# Recognition of GTP cyclohydrolase 1 feedback regulatory protein by an antibody Fv

A surface that mixes charged side chains, exposed backbone and small hydrocarbon patches poses a problem of balance, since a binder must cover the hydrocarbon while compensating the polar groups it strips of water. This site on GTP cyclohydrolase 1 feedback regulatory protein presented such a mixture across helix, strand and loop. All structures and outcomes here came from a computer model's reading of the interface, not from laboratory measurement.

Target sequence: MPYILVKGNLAPFVDNPFWKVSVSGLKSEDITQLERFSCEISNQVTVQYYKHPCVILTALEVLGYQVVASTTAGQNEFLWTMRKEFPEPEPDDGKLV

Starting Fv: VH: DVQLQESGPSLVKPSQTLSLTCSVTGDPSRVTYLSWIRKFPGNRLEYMGYVSDSGYTYYNPSLKSRISITRDTSKNQYYLDLNSVTTEDTATYYCANWNLNYWGQGTLVTVSA VL: DIVLTQSPATLSVTPGNSVSLSCRASQSIEYYLHWYQQKSHESPRLLIKYMLERESGIPSRFSGSGSGTDFTLSINSVETEDFGMYFCQQSESKPRTFGGGTKLEIK

Predicted starting complex, target first:
């Protein structure tokens, strides 16, 4: 998949963890390359990080993703749509299940 | 809801390979990465390593080249091999998910002549 | 490897009293510190993740505090089911490492 969805807060939460950034659509290779960041993995494709959104967005840009859209998703909840510049071979997402 | 269960021999002789299986039942989407952890006599816990759903592995440097963690994607089973064991490898072995919030029951493996 | 030192090794308490368990890291781990309970013949149970966040289903009498290198697990009004081993674990640096544990026992 060439797109990933990033959701995070821009005002810090009152207590630690101040930042929660959820990324949907990552492949295992991407998760491995970002393993320096502590994270929780929920579902096969959703990862939650505990760093400022700019840190995570910058790390994703190093992996080849670029922000193509952003919007609010609720109070203190922002969504970034990112796309990878060099498309991967077509994933088997239509064959799973 | 997911259940993890370790299985394998409870007794292994020194210099042999310790081989364990972790079987995952219930919702396997809760187990994207599978970890192995062991608890020594005296309550010391050691994180051994993991395997990802794409086959990427991480091994604790303390185990060097003795450890191998693999999976069978068709069976929802994960495997631990620890080569050249000594009595110091006697421990309770657990499998757990990446978040370490779902653990198997643990299996005691004794290494003795 | 990051070393986590837990103290005391054993803590005796009468049910109904409150206790604090200490975990100290050999270098800063910010807030990437987690707490587990392990009762006899059971697997470890995650209590607190990321220093402050209680895992789903964990009673509110458990709470965490600290920062950087010094961390505390607090249990307000200890209940009889709380006796057992408590471990801290860090996820800032590989490998993940565990503390040596604190045994909470009835006084």
């Amino acid at each position: 998949m060439p797109y990933i969805l990033v959701k995070g807060n821009l005002a810090p939460f009152v207590d630690n963890p101040f930042w929660k950034v959820s990324v949907s659509g990552l492949k295992s290779e991407d998760i491995t390359q970002l393993e320096r960041f502590s994270c929780e993995i929920s579902n096969q494709v959703t990862v939650q990080y505990y760093k400022h959104p700019c840190v995570i967005l910058t790390a994703l840009e190093v992996l080849g993703y670029q922000v193509v859209a952003s919007t609010t998703a609720g109070q203190n909840e922002f969504l970034w749509t990112m796309r990878k510049e060099f498309p991967e071979p077509e994933p088997d997402d239509g064959k799973l299940v | 809801d997911v259940q993890l269960q370790e299985s394998g021999p409870s007794l292994v002789k020194p210099s042999q390979t310790l081989s364990l299986t972790c079987s995952v039942t219930g919702d396997p989407s809760r187990v994207t990465y599978l970890s192995w952890i062991r608890k020594f006599p005296g309550n010391r816990l050691e994180y051994m390593g993991y395997v990802s759903d794409s086959g990427y592995t991480y091994y604790n440097p303390s185990l060097k080249s003795r450890i191998s963690i693999t999976r069978d994607t068709s069976k929802n089973q994960y495997y631990l091999d620890l080569n050249s064991v000594t009595t110091e490898d006697t421990a309770t072995y657990y499998c757990a998910n990446w978040n370490l919030n779902y653990w198997g029951q643990g299996t005691l493996v004794t290494v003795s002549a | 490897d990051i070393v986590l030192t837990q103290s005391p090794a054993t803590l005796s308490v009468t049910p109904g009293n409150s206790v604090s368990l200490s975990c100290r890291a050999s270098q800063s781990i910010e807030y990437y510190l987690h707490w587990y309970q392990q009762k006899s013949h059971e697997s470890p149970r995650l209590l607190i993740k990321y220093m402050l966040e209680r895992e789903s289903g964990i009673p509110s009498r458990f709470s965490g505090s600290g920062s950087g290198t010094d961390f505390t697990l607090s249990i307000n009004s200890v209940e009889t089911e709380d006796f057992g081993m408590y471990f801290c674990q860090q996820s800032e640096s590989k490998p993940r490492t565990f503390g040596g544990g604190t045994k909470l026992e009835i006084k």

Residues were numbered sequentially along each chain. Each candidate was compared with the parent sequence, the best design up to that point.

1. For heavy-chain S29T+N99L, the prediction was that binding went down. Asn99, in CDR-H3, had lain against target Glu40 and hydrogen-bonded to the backbone of target Ile41, while Ser29 only grazed the target. Leucine cannot form a side-chain hydrogen bond, a plausible cost, but the model found no reliable pose and neither replacement was isolated.

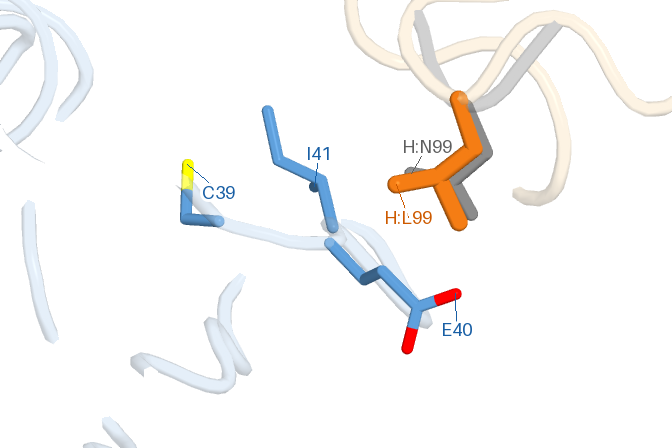
Heavy-chain N99L, laid onto the parent's pose, is shown by target Cys39, Glu40 and Ile41, with the old side chain gray, the new one orange and target residues blue. Dashes in these pictures mark polar contacts in a single prediction; the discussion ignores those that don't recur across predictions.

2. After heavy-chain S29F + light-chain E30Y, the Fv was predicted to hold the target more loosely than the parent did. Phenylalanine added bulk near target Asn43 and Gln44, and tyrosine removed the charge that had paired with target Lys51. Either could have mattered, and the pose was too uncertain to distinguish them.

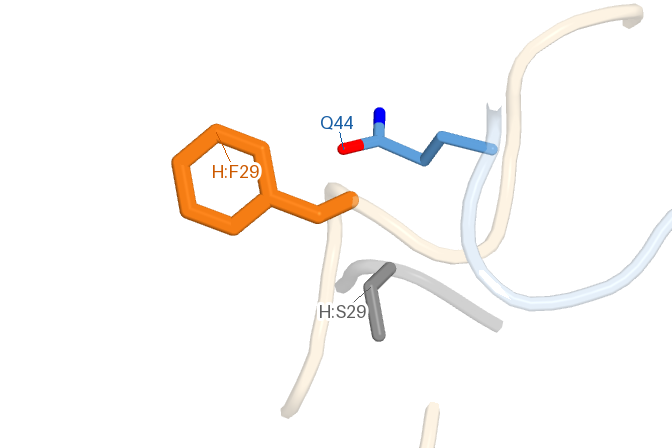
Heavy-chain S29F is shown beside target Gln44.

3. In terms of predicted binding, heavy-chain W98Y was an improvement, and it entered the parent sequence. Tyrosine kept tryptophan's packing against target Cys39 and Ile41 but lost its hydrogen bond to the Cys39 backbone. Heavy-chain Tyr33 also lost its bond to target Thr32. The smaller ring may have fitted more easily, although the contacts did not explain the gain.

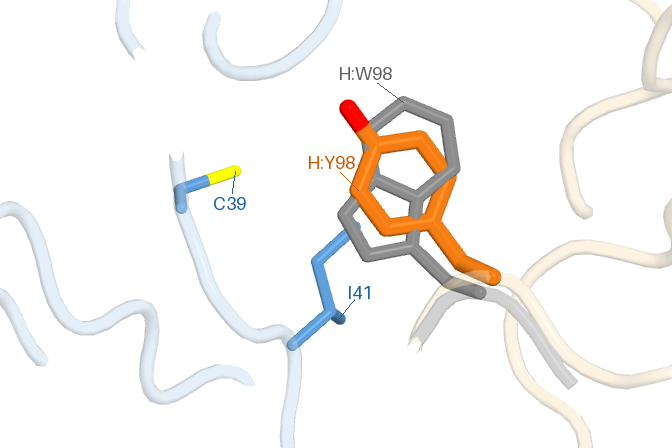
Heavy-chain W98Y is shown with target Cys39 and Ile41.

4. The heavy-chain T32V candidate was essentially unchanged in predicted binding and was not kept. Valine, nearly the same shape as threonine, still rested on target Ile41 and also reached target Asn43. The hydroxyl at this CDR-H1 position seemed dispensable.

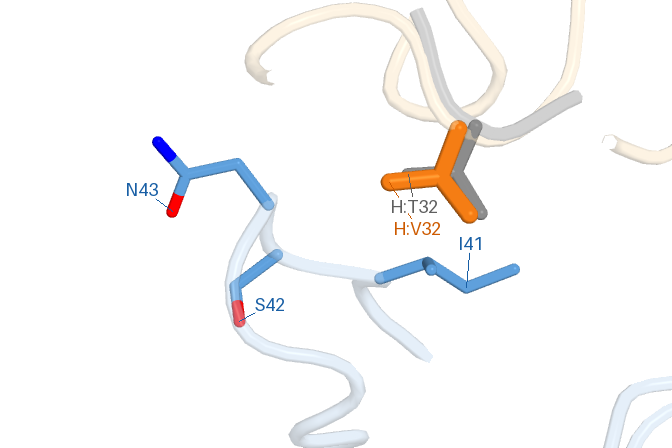
Heavy-chain T32V is shown with target Ile41, Ser42 and Asn43.

5. Under heavy-chain D27G+D53L, computed binding was severely impaired. Asp27 had made no consistent contact, whereas Asp53 in CDR-H2 had hydrogen-bonded to target Ser28. Leucine could not accept that bond, and glycine may have loosened CDR-H1. No dependable pose emerged, and the loss could not be assigned to either replacement.

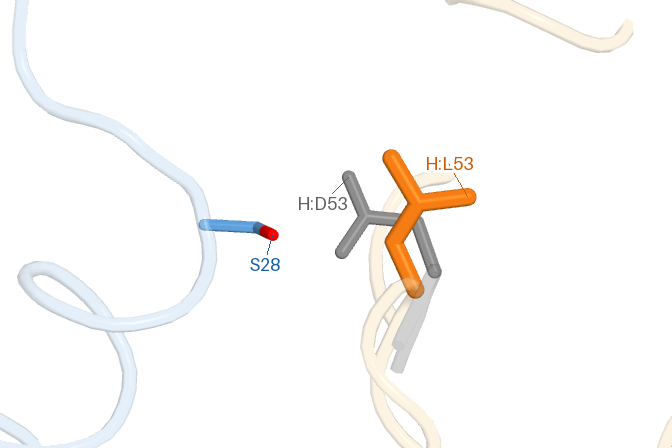
Heavy-chain D53L is shown beside target Ser28.

6. In the presence of heavy-chain N99Y, modelled binding appeared greatly diminished. The small amide that had met target Glu40 and the Ile41 backbone gave way to a large ring, and the model could not place the Fv with confidence. Together with the earlier leucine candidate, this suggested a need for a compact polar group at the target's strand.

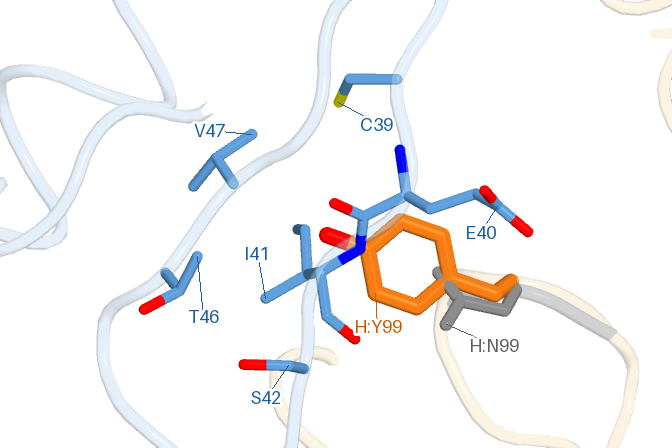
Heavy-chain N99Y, laid onto the parent's pose, is shown near target Cys39, Glu40, Ile41 and Ser42.

7. The call for heavy-chain Y58F was that predicted binding stayed flat, and the parent stood. Tyr58 had only brushed target Glu35, and phenylalanine made no persistent contact. A hydroxyl at this margin evidently contributed little.

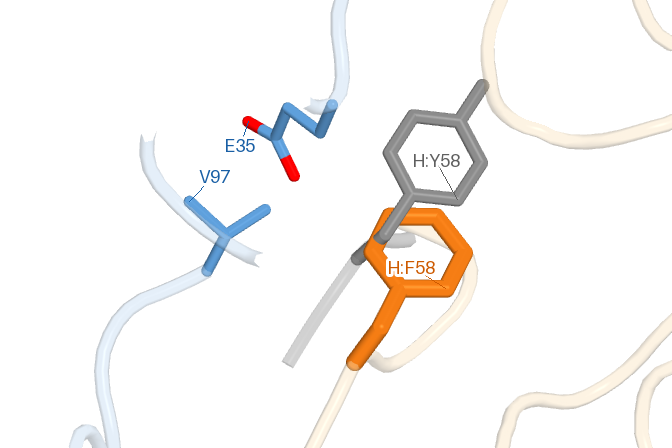
Heavy-chain Y58F is shown with target Glu35 and Val97.

8. With light-chain Y32R, the computed hold on the target was looser than the parent's. Arginine preserved tyrosine's packing on target Ser38 and its hydrogen bond to the backbone of target Tyr50. However, it brought a positive charge close to target Lys51, whose salt bridge with light-chain Glu30 disappeared. Repulsion probably outweighed the retained contacts.

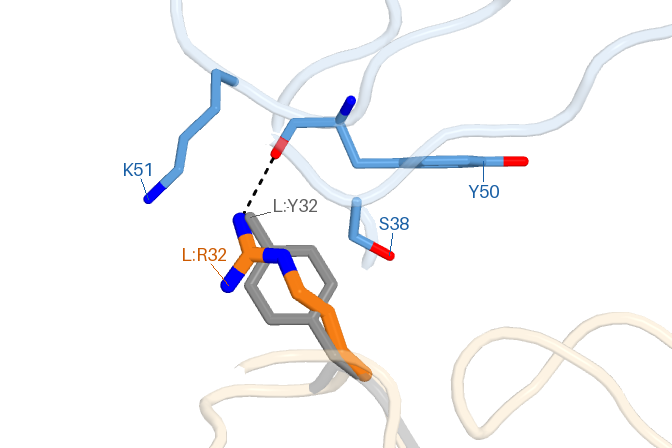
Light-chain Y32R is shown with target Ser38, Tyr50 and Lys51.

9. Heavy-chain Y33F was a large improvement in predicted binding and was carried forward. Tyr33, in CDR-H1, had packed on target Ile31 and Ile41 and hydrogen-bonded to the backbone of target Ser28. Phenylalanine gave up that bond but lay against Ser28 and target Thr32 as well as both isoleucines, while heavy-chain Tyr50 gained packing on target Glu35. The hydroxyl had perhaps cost more to bury than its bond returned, or kept the ring from seating fully.

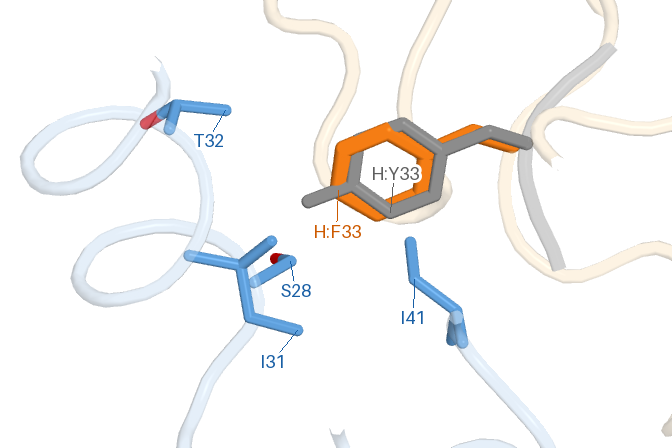
Heavy-chain Y33F is shown with target Ser28, Ile31, Thr32 and Ile41.

10. The heavy-chain S52G candidate was badly impaired in computed binding. Ser52 had made only glancing contact with target Ser28. Glycine lost this, and heavy-chain Phe33 lost its packing on target Thr32. So large a penalty for so little contact suggested that serine supported the shape of CDR-H2 or the position of the nearby ring.

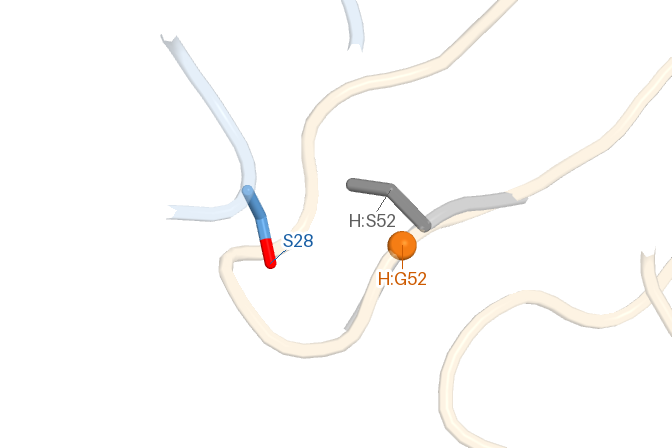
Heavy-chain S52G is shown beside target Ser28.

11. Under light-chain E30I+E92W, predicted binding was weakened. Ile30 made no lasting contact where glutamate had formed a salt bridge with target Lys51. Glu92 had skimmed target Arg36, and Trp92 merely skimmed Lys51. Light-chain Tyr31 and Tyr50 also lost packing on target Tyr50 and Ser38, respectively. Removing acids from beside basic residues was a likely cause, though the replacements were not separated.

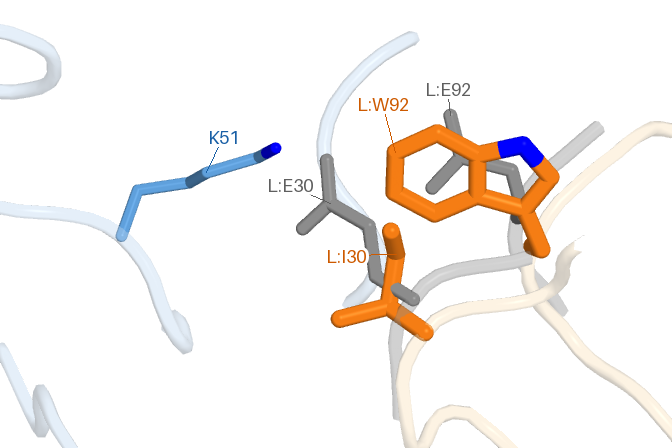
Light-chain E30I+E92W is shown near target Lys51.

12. In the presence of heavy-chain Y56N, modelled binding appeared about the same, and the parent was retained. Asparagine rested on target Thr32 as tyrosine had, although light-chain Leu52 lost contact with target Asp15. This CDR-H2 position apparently did not require an aromatic ring.

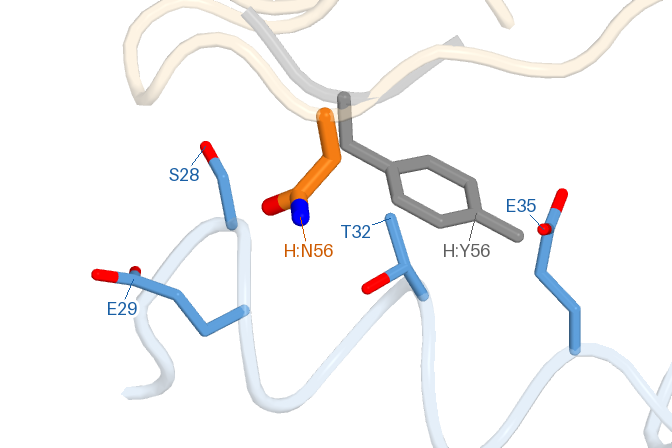
Heavy-chain Y56N is shown with target Ser28, Glu29, Thr32 and Glu35.

13. For light-chain K94M, the prediction was that binding fell. Lys94, in CDR-L3, had both packed against target Glu35 and formed a salt bridge with it. Methionine, similar in length but neutral, scarcely reached it. Heavy-chain Phe33 also slipped off target Thr32. New contacts elsewhere, including a hydrogen bond from heavy-chain Tyr56 to target Glu29, seemingly failed to repay the lost ion pair.

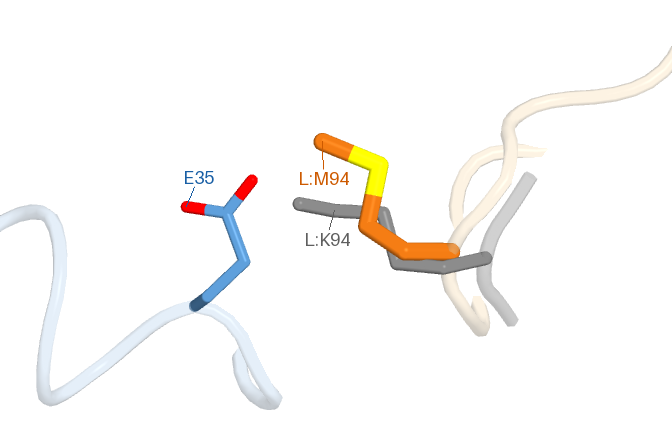
Light-chain K94M is shown beside target Glu35.

14. After heavy-chain Y56L + light-chain S91Q, the Fv was predicted to hold the target more tightly than the parent did, and both replacements were kept. Leu56 extended tyrosine's packing on target Thr32 to target Glu29. Ser91 had hydrogen-bonded to target Ser38; Gln91 did so through its own backbone and also bonded to the backbone of target Cys39. Heavy-chain Ser54 gained a bond to Glu29, while light-chain Tyr50 lost some packing. Closer coverage of the helix and glutamine's longer reach could each have helped, but neither replacement was tested alone.

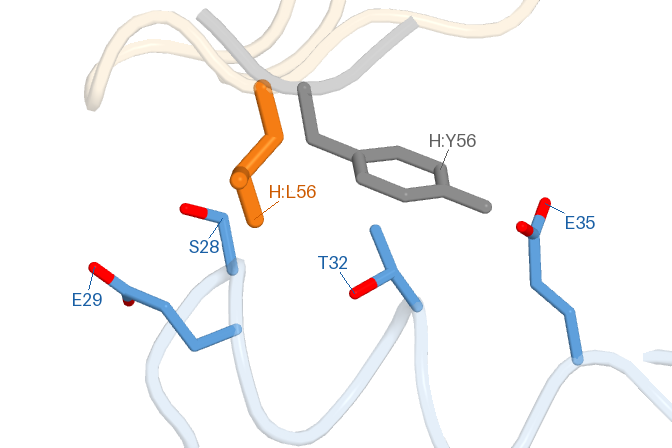
Heavy-chain Y56L is shown with target Ser28, Glu29, Thr32 and Glu35.

15. In terms of predicted binding, light-chain Y32F+K94M was a step backward. Phe32 packed on target Ser38, Tyr50 and Lys51 but lacked tyrosine's hydrogen bonds to the Tyr50 backbone and Lys51. Met94 touched target Glu35 without a salt bridge, and heavy-chain Phe33 and Tyr50 lost their packing on target Thr32. Since K94M had already been unfavorable alone, the cost of removing the hydroxyl remained uncertain.

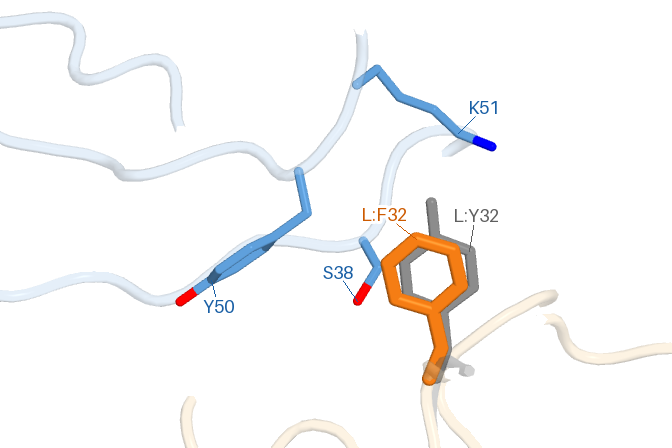
Light-chain Y32F is shown with target Ser38, Tyr50 and Lys51.

The best design overall was candidate 14, carrying heavy-chain Y33F+Y56L+W98Y and light-chain S91Q. Its interface was modelled with confidence, and its predicted binding was far better than that of the starting Fv.

Final Fv: VH: DVQLQESGPSLVKPSQTLSLTCSVTGDPSRVTFLSWIRKFPGNRLEYMGYVSDSGLTYYNPSLKSRISITRDTSKNQYYLDLNSVTTEDTATYYCANYNLNYWGQGTLVTVSA VL: DIVLTQSPATLSVTPGNSVSLSCRASQSIEYYLHWYQQKSHESPRLLIKYMLERESGIPSRFSGSGSGTDFTLSINSVETEDFGMYFCQQQESKPRTFGGGTKLEIK

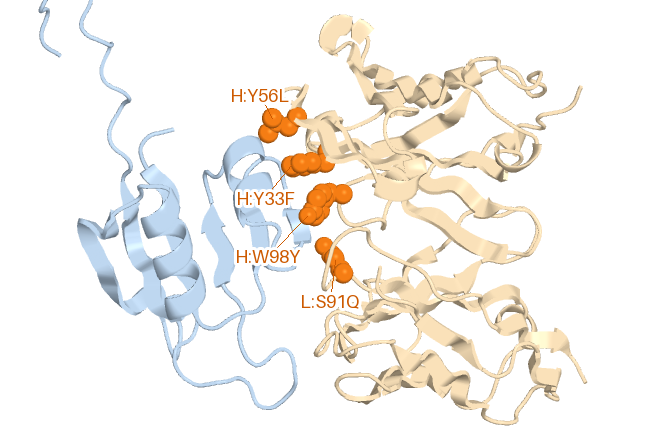
The final complex is shown with the target pale blue, the binder pale orange and the side chains that differ from the start as orange spheres.

The predictions favored aromatic packing around target Ile41, supplied by phenylalanine at heavy-chain 33 and tyrosine at heavy-chain 98. Around this patch they favored compact polar residues: heavy-chain Asn99 at the target strand, and heavy-chain Ser52 and, less certainly, Asp53 by target Ser28. Heavy-chain Leu56 over the helix and light-chain Gln91 at the target Cys39 backbone were favored as a pair, whereas heavy-chain 32 and 58 tolerated conservative changes.

The charged parts of the site were best met by opposite charges, light-chain Lys94 for target Glu35 and probably light-chain Glu30 for target Lys51, with neutral light-chain Tyr32 alongside. The predictions argued against a positive charge near target Lys51, bulk at heavy-chain 99, glycine at heavy-chain 52, and the exchange of a salt bridge for a nonpolar side chain.